# Editing a nanobody against a DUF3848 domain-containing protein

Target, a DUF3848 domain-containing protein from Bacillota: MDENVIEIKKQVRKIIELLEQRIILEPNRPILKTLYDRYMKAEEIISSNEDISKIMISGGCRAYLDAFSDYMNPLLGEMDKAEKMLSNLKK

Starting nanobody, numbered sequentially along the chain: EVQLVESGGGLVQPGRSLTLSCAASGFTISSYASGWYRQAPGKQRELVAAIARTVTIYADSVKGRFTISRDNAKNSIYLQMNSLRPEDTALYYCAAFDFSEFRFYWGQGTQVTVSS

A model of the two together, with the target as the first chain:
Amino acid sequence: MDENVIEIKKQVRKIIELLEQRIILEPNRPILKTLYDRYMKAEEIISSNEDISKIMISGGCRAYLDAFSDYMNPLLGEMDKAEKMLSNLKK
Amino acid sequence: EVQLVESGGGLVQPGRSLTLSCAASGFTISSYASGWYRQAPGKQRELVAAIARTVTIYADSVKGRFTISRDNAKNSIYLQMNSLRPEDTALYYCAAFDFSEFRFYWGQGTQVTVSS
């Protein structure tokens, strides 16, 4: 597995864990389910060695900021890292 | 059928300890985010402690006094409650969150009353 793909897989798993923690605290926020489903699909794509162009996590930070105002939340920063990693891999 | 059965509640004096137990059946507890919630009279149900994968989460009001644990072999979770205060008086619920169905499963609750 490519070193860059290994790193984005780790980042995606980290975000899934953060999303799970956040969902337990705010289970009635639909955007959290949306983000969770996107990252779970991303992890599936990577683990199955599917074409990474199928990963659809871009726009997640914007969707988060449209729904929440906690700009310093680590989840936002981690999602930003993953979106940048994916953009770099797709070049 | 998914079931969660709590036990260990009771009446205790301030400063004492209790251990709550929750036995899960119909599913594997380690595959879910699971934990304890409580509801005091006139208040909203609130998270007390939970385990999500490898991470434990505690409400600020119980940090340092309560400890959650999971025994996968017994398919159970526990809440060790030390230094109990009258403010901990509540109905305590065991809960598990199914991320694939995106829903909670709840136990029936066990009453904890802290009073002199």

All structures and binding outcomes here are computed predictions, not laboratory measurements.

## Trial 1: I57L/F102M/F104Y

Binder I57 in CDR2 touches target Q21. In CDR3, F102 rests on target I23 and K33, and F104 on P27. Once I57L/F102M/F104Y is made, the predicted interaction weakens, so the starting design remains the current lead.

L57 adds target I24, M102 adds P27, and Y104 hydrogen-bonds to the I24 backbone, while binder R53 loses target E17. These mostly added contacts do not explain the decline, and no single edit can be blamed.

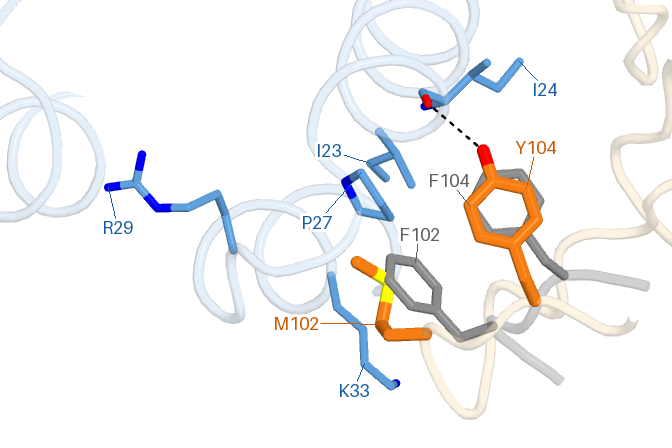
F102M and F104Y, with old side chains gray and new ones orange, beside target I23, P27 and K33 in blue. Each close-up shows one of several predicted models, with close polar atoms joined by dashes; the text follows the consensus of the predictions, so the two can differ.

## Trial 2: I29L

Binder I29 in CDR1 has no consistent contact with the target. The modelled grip of the I29L variant neither tightens nor loosens appreciably. Leucine also stays out of the interface, which probably makes the swap neutral. I29 stays.

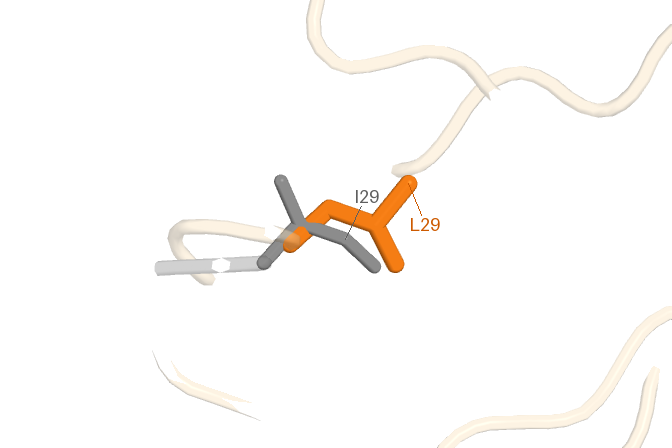
I29L, with no target residue near enough to draw.

## Trial 3: F99R

Binder F99 in CDR3 lies against target E20, I23 and Y36. Compared with the current lead, F99R produces far looser predicted binding and is dropped. The variant cannot be placed reliably. Despite the nearby glutamate, a flexible, charged side chain seems a poor substitute for a ring against I23 and Y36.

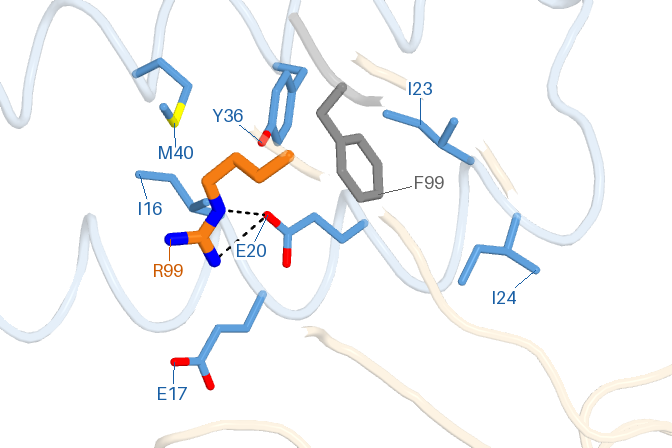
F99R with target E20, I23 and Y36.

## Trial 4: F99D

F99D replaces the same ring, over target E20, I23 and Y36, with a short acid. The complex is predicted to hold far less tightly than the current lead's, and F99 stays. No dependable binding geometry emerges. Aspartate probably gives up the nonpolar packing and may also repel E20.

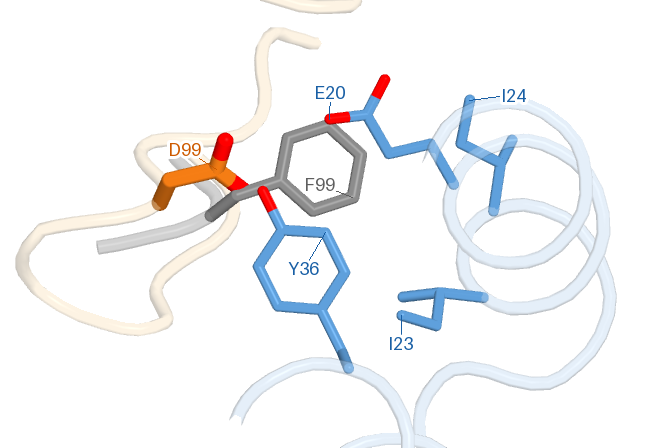
F99D overlaid on the earlier pose, with target E20, I23, I24 and Y36.

## Trial 5: R53E

Binder R53 in CDR2 touches target E17 and E20, forming a salt bridge with the latter. With R53E, the computed interface is far worse than the current lead's, and the edit is discarded. Its placement is uncertain, but an acid facing two target glutamates plausibly turns attraction into repulsion.

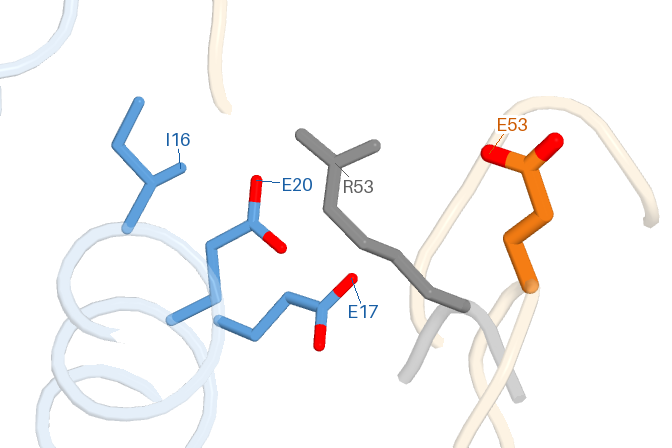
R53E with target I16, E17 and E20.

## Trial 6: R53K

R53K keeps the positive charge beside target E17 and E20. Once it is made, the modelled interaction is undermined, so R53 stays.

Lysine loses both contacts and sits near the like-charged target R13, while binder L47 picks up target I24. Charge alone appears insufficient: arginine's reach and broad guanidinium group may be what allow the salt bridge.

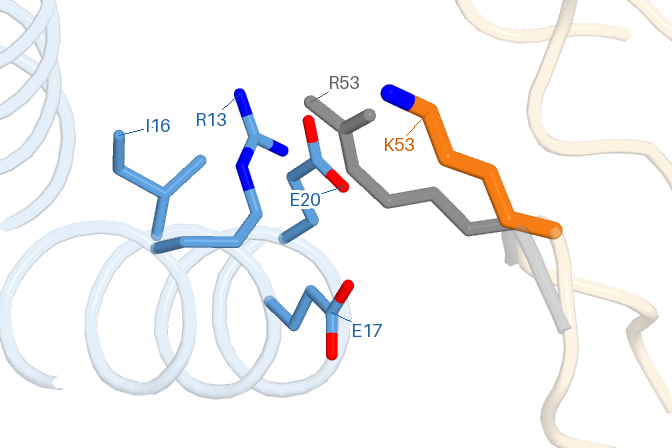
R53K with target R13, E17 and E20.

## Trial 7: A33F/F99Y/F102V

Binder A33 in CDR1 only grazes target I24. F99 covers target E20, I23 and Y36, and F102 meets I23 and K33. The predicted grip of the A33F/F99Y/F102V variant tightens, and it becomes the current lead.

F33 now spans target E20, I23, I24 and Y36, largely the patch F99 held. Y99 lies against target K33 and Y36 and hydrogen-bonds to D37, while V102 touches N28. Binder A50, A52 and R53 gain target I24, E20 and M40 respectively, though R53 loses E17 and its E20 salt bridge. The edits may cooperate, with one ring filling the nonpolar patch and freeing the other to reach a polar partner.

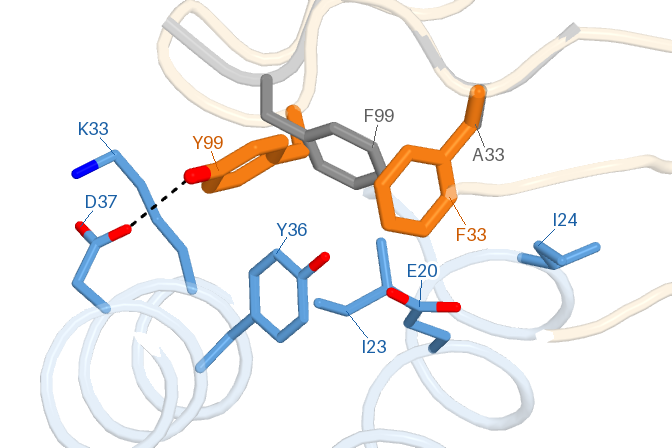
F99Y and A33F, with the old binder overlaid on the new pose, near target I23, I24, Y36 and D37.

## Trial 8: F104Y

Binder F104 rests on target P27. Compared with the current lead, F104Y produces roughly equivalent predicted binding and is not kept. Tyrosine retains the proline contact, although binder F97 loses target I23. Either ring seems to serve, and the hydroxyl finds no steady partner on the target.

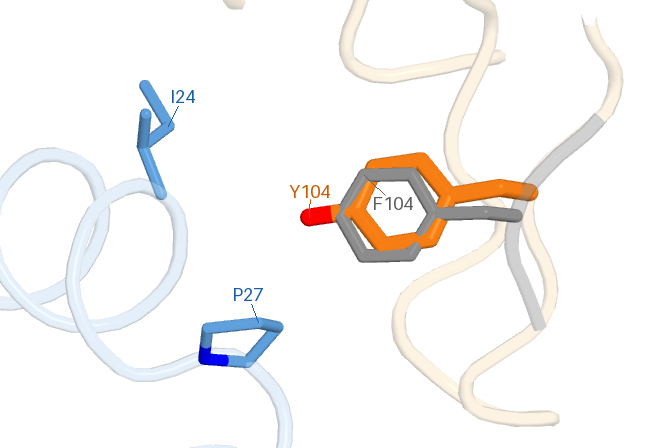
F104Y with target I24 and P27.

## Trial 9: F33A

F33A removes the binder ring spanning target E20, I23, I24 and Y36. The complex is expected to hold less tightly than the current lead's, so F33 stays.

Alanine reaches only I24, and the nanobody shifts. Binder A50, A52 and R53 lose their recently gained contacts, while framework Y37 meets target I24 and P27, and L47 meets L25. This single reversion suggests that the ring both fills the patch and steadies the binder's orientation.

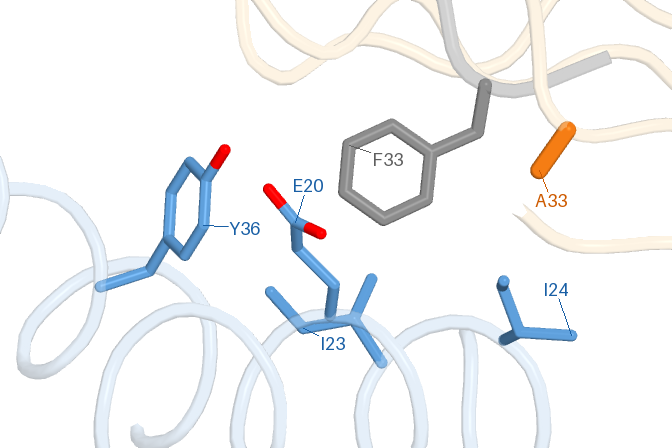
F33A with target E20, I23, I24 and Y36.

## Trial 10: I57L

Binder I57 now touches target Q21, I24 and L25. With I57L, the computed interface improves, and this variant becomes the current lead.

Leucine keeps I24 and L25 and lets go of Q21. Its different branching may fit the nonpolar pair better, though the contacts alone do not explain the gain. The same edit belongs to the weaker combination in trial 1, so a group's result need not hold for each member on another background.

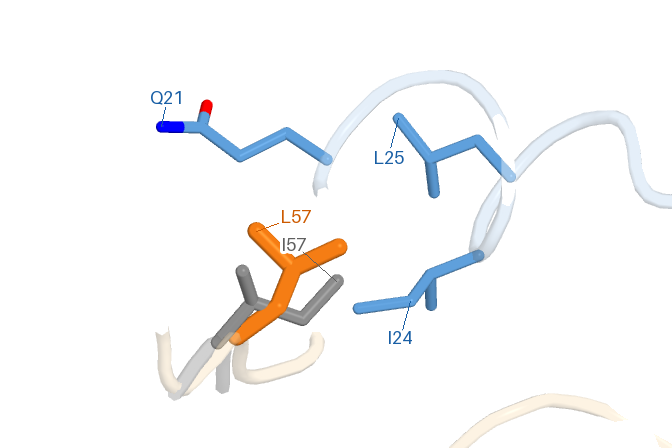
I57L with target Q21, I24 and L25.

## Trial 11: A52V

Binder A52 in CDR2 sits against target E20. Once A52V is made, the predicted interaction is severely weakened, and A52 stays. No trustworthy arrangement of the complex results. There may be no room for valine's two extra methyl groups so close to the target helix.

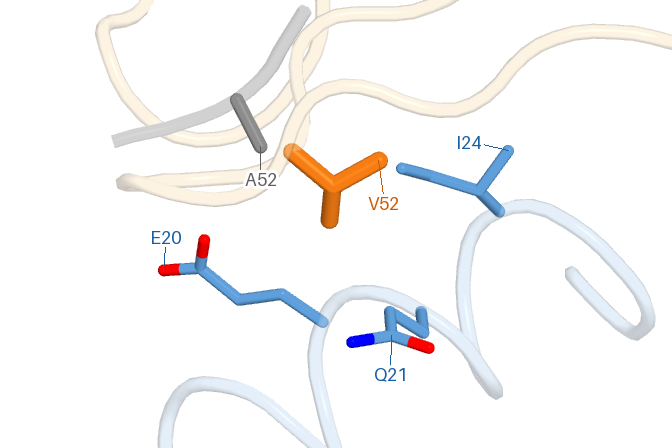
A52V overlaid on the earlier pose, with target E20, Q21 and I24.

## Trial 12: Y99F

Binder Y99 touches target K33 and Y36 and hydrogen-bonds to D37. The modelled grip of the Y99F variant loosens sharply, so Y99 stays.

Phenylalanine keeps K33 and Y36 and adds I23, but cannot bond to D37. Binder F97 loses target I23, and R53 regains its E20 salt bridge. Since only a hydroxyl is removed, the missing hydrogen bond is the likeliest cause.

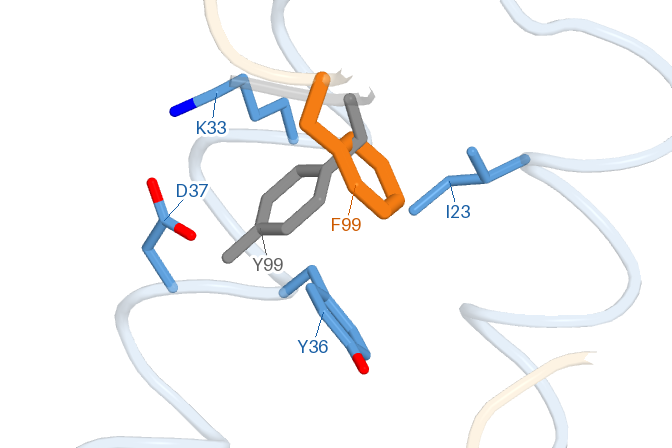
Y99F with target I23, K33, Y36 and D37.

## Trial 13: Y99F/E101V/V102F

In CDR3, Y99 bonds to target D37, E101 has no lasting contact, and V102 touches target N28. Compared with the current lead, Y99F/E101V/V102F produces far looser predicted binding and is dropped.

F99 and F102 resume their starting contacts, and V101 stays unengaged. The binder shifts, with R53 bridging to target E20 and T54 bonding to E17, but F33 loses target I23 and Y36, and A50 loses I24. The restored rings may compete with F33 for one patch.

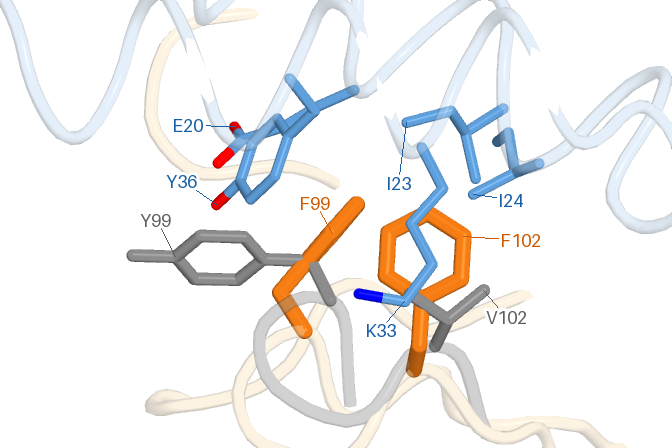
Y99F and V102F, with the old binder overlaid on the new pose, near target E20, I23, K33 and Y36.

## Trial 14: V102F

V102F alone enlarges the binder residue touching N28 in a target loop. The complex is predicted to hold far less tightly than the current lead's, and V102 stays.

The ring trades N28 for target I23, P27 and K33. Touching more residues is no guarantee of a better fit: it may crowd a surface already served by binder F33, F97 and Y99.

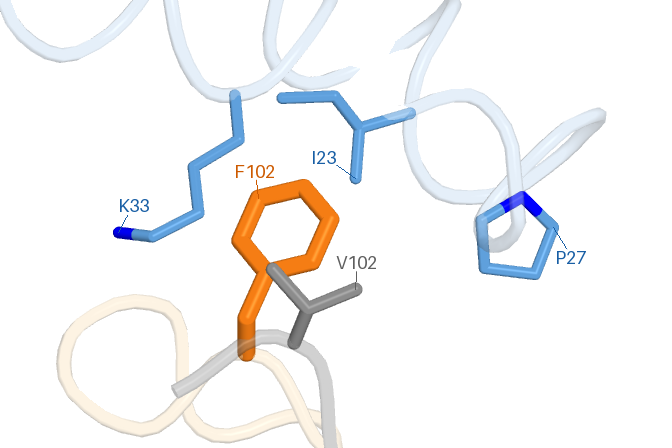
V102F, with the old binder overlaid on the new pose, near target I23, P27 and K33.

## Trial 15: A52V/F97Y/Y99F

Binder A52 touches target E20, F97 in CDR3 covers I23 and P27, and Y99 bonds to D37. With A52V/F97Y/Y99F, the computed interface is far worse, and the current lead stands. The variant has no reliable placement. A52V and Y99F are each very costly alone, so the effect of F97Y remains unknown.

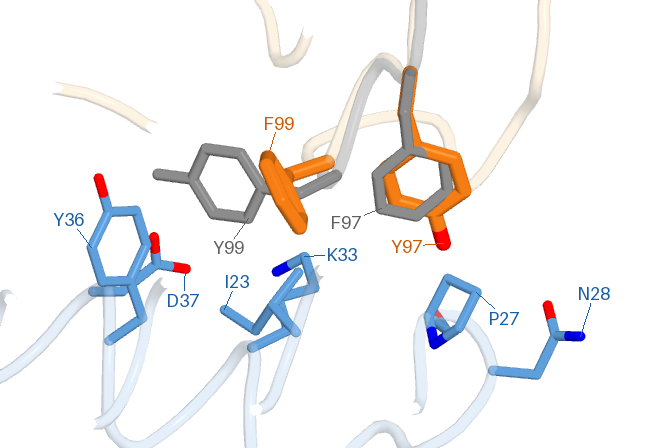
Y99F and F97Y overlaid on the earlier pose, with target I23, P27, Y36 and D37.

## Trial 16: Y99F/V102F/F104Y

Binder Y99, V102 and F104 engage target D37, N28 and P27 respectively. Once Y99F/V102F/F104Y is made, the modelled interaction is greatly undermined, and the set is discarded.

F99 and F102 converge on target I23, while Y104 keeps P27. Binder T54 loses its packing against target E20, and L57 loses L25. The edits at 99 and 102, each damaging alone, probably account for the decline.

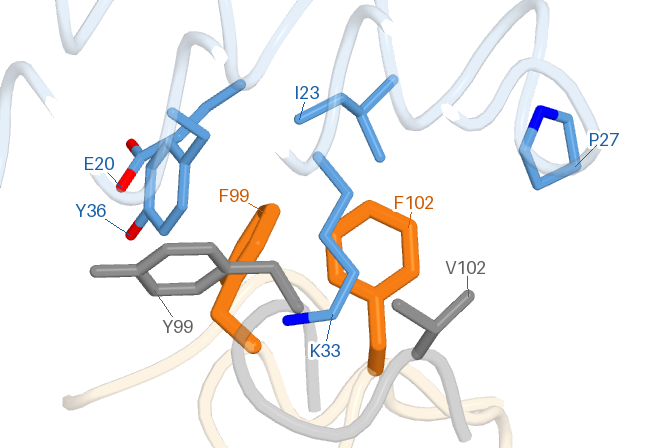
Y99F and V102F, with the old binder overlaid on the new pose, near target I23, P27, K33 and Y36.

## Trial 17: F33Y/A50S/A52F

Binder F33 covers the patch around target I23, with A50 on target I24 and A52 on E20. The predicted grip of the F33Y/A50S/A52F variant loosens drastically, and the current lead stands.

No convincing binding position is found. A ring at 52 may clash where even valine is poorly tolerated, and the new hydroxyls may be costly to bury, but these effects cannot be separated.

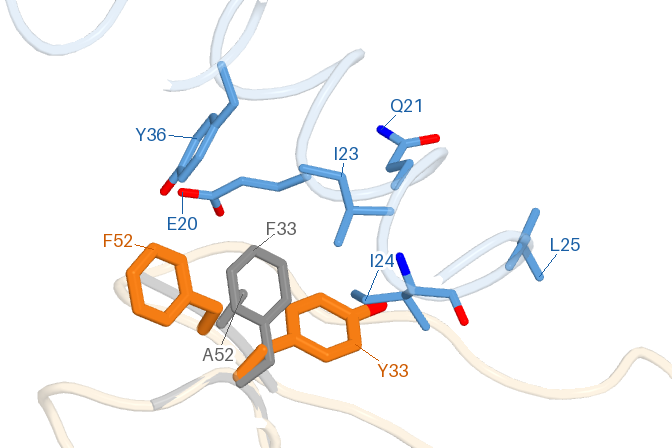
F33Y and A52F overlaid on the earlier pose, with target E20, I23, I24 and Y36.

## Trial 18: T54H

Binder T54 in CDR2 lies against target E20, with both backbone and side-chain hydrogen bonds. Compared with the current lead, T54H produces tighter predicted binding and is kept.

Histidine preserves these interactions and also reaches target R13, I16 and M40. Binder R53 loses a salt bridge to target E43, and V55 loses Q21. The imidazole ring probably outweighs those losses by covering more helical surface while still bonding to E20.

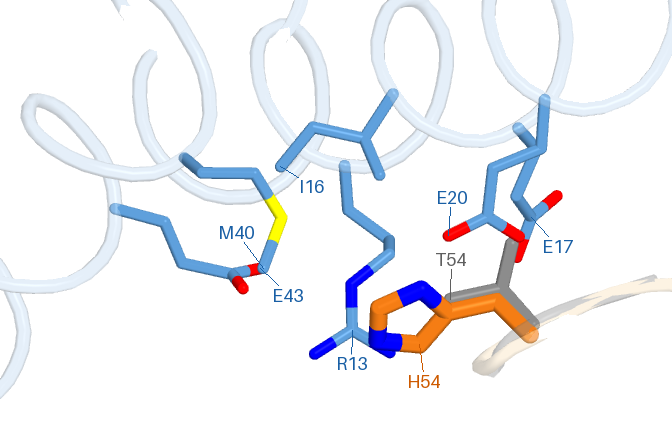
T54H with target R13, I16, E20 and M40.

## The final design

The best design carries A33F/T54H/I57L/F99Y/F102V. It is predicted to bind far better than the start, with a confidently modelled interface.

Final sequence: EVQLVESGGGLVQPGRSLTLSCAASGFTISSYFSGWYRQAPGKQRELVAAIARHVTLYADSVKGRFTISRDNAKNSIYLQMNSLRPEDTALYYCAAFDYSEVRFYWGQGTQVTVSS

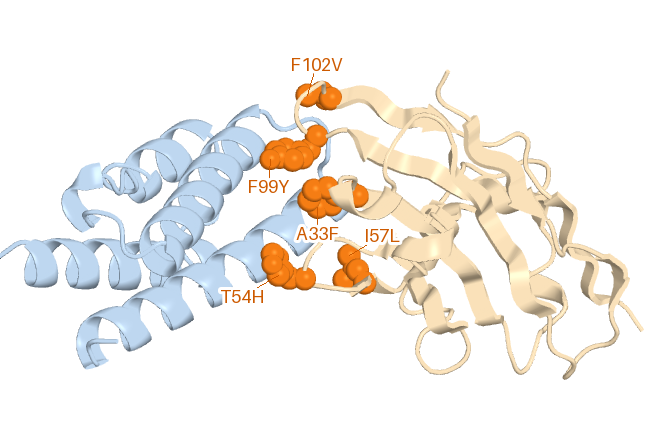
The final complex, with the target pale blue, the binder pale orange and side chains that differ from the start as orange spheres.

## What this target wants from a binder

The predictions favor nonpolar cover over target I23, I24, L25 and Y36, supplied by phenylalanine at binder position 33 and leucine at 57, with A50 alongside. Binder F97 and F104 extend that cover to target P27, and tyrosine does about as well at 104.

They also favor rings that hydrogen-bond to the target's acids: tyrosine at 99 for D37, and histidine at 54 for E20, which binder V55 also engages through a backbone hydrogen bond. Arginine is the best residue tried at 53, although that comparison comes from the starting interface and it ends up against target M40.

Small side chains are preferred at 52 (alanine) and 102 (valine). The predictions argue against adding bulk at those two positions, removing the ring at 33 or the hydroxyl at 99, and placing a charge at 99 or an acid at 53.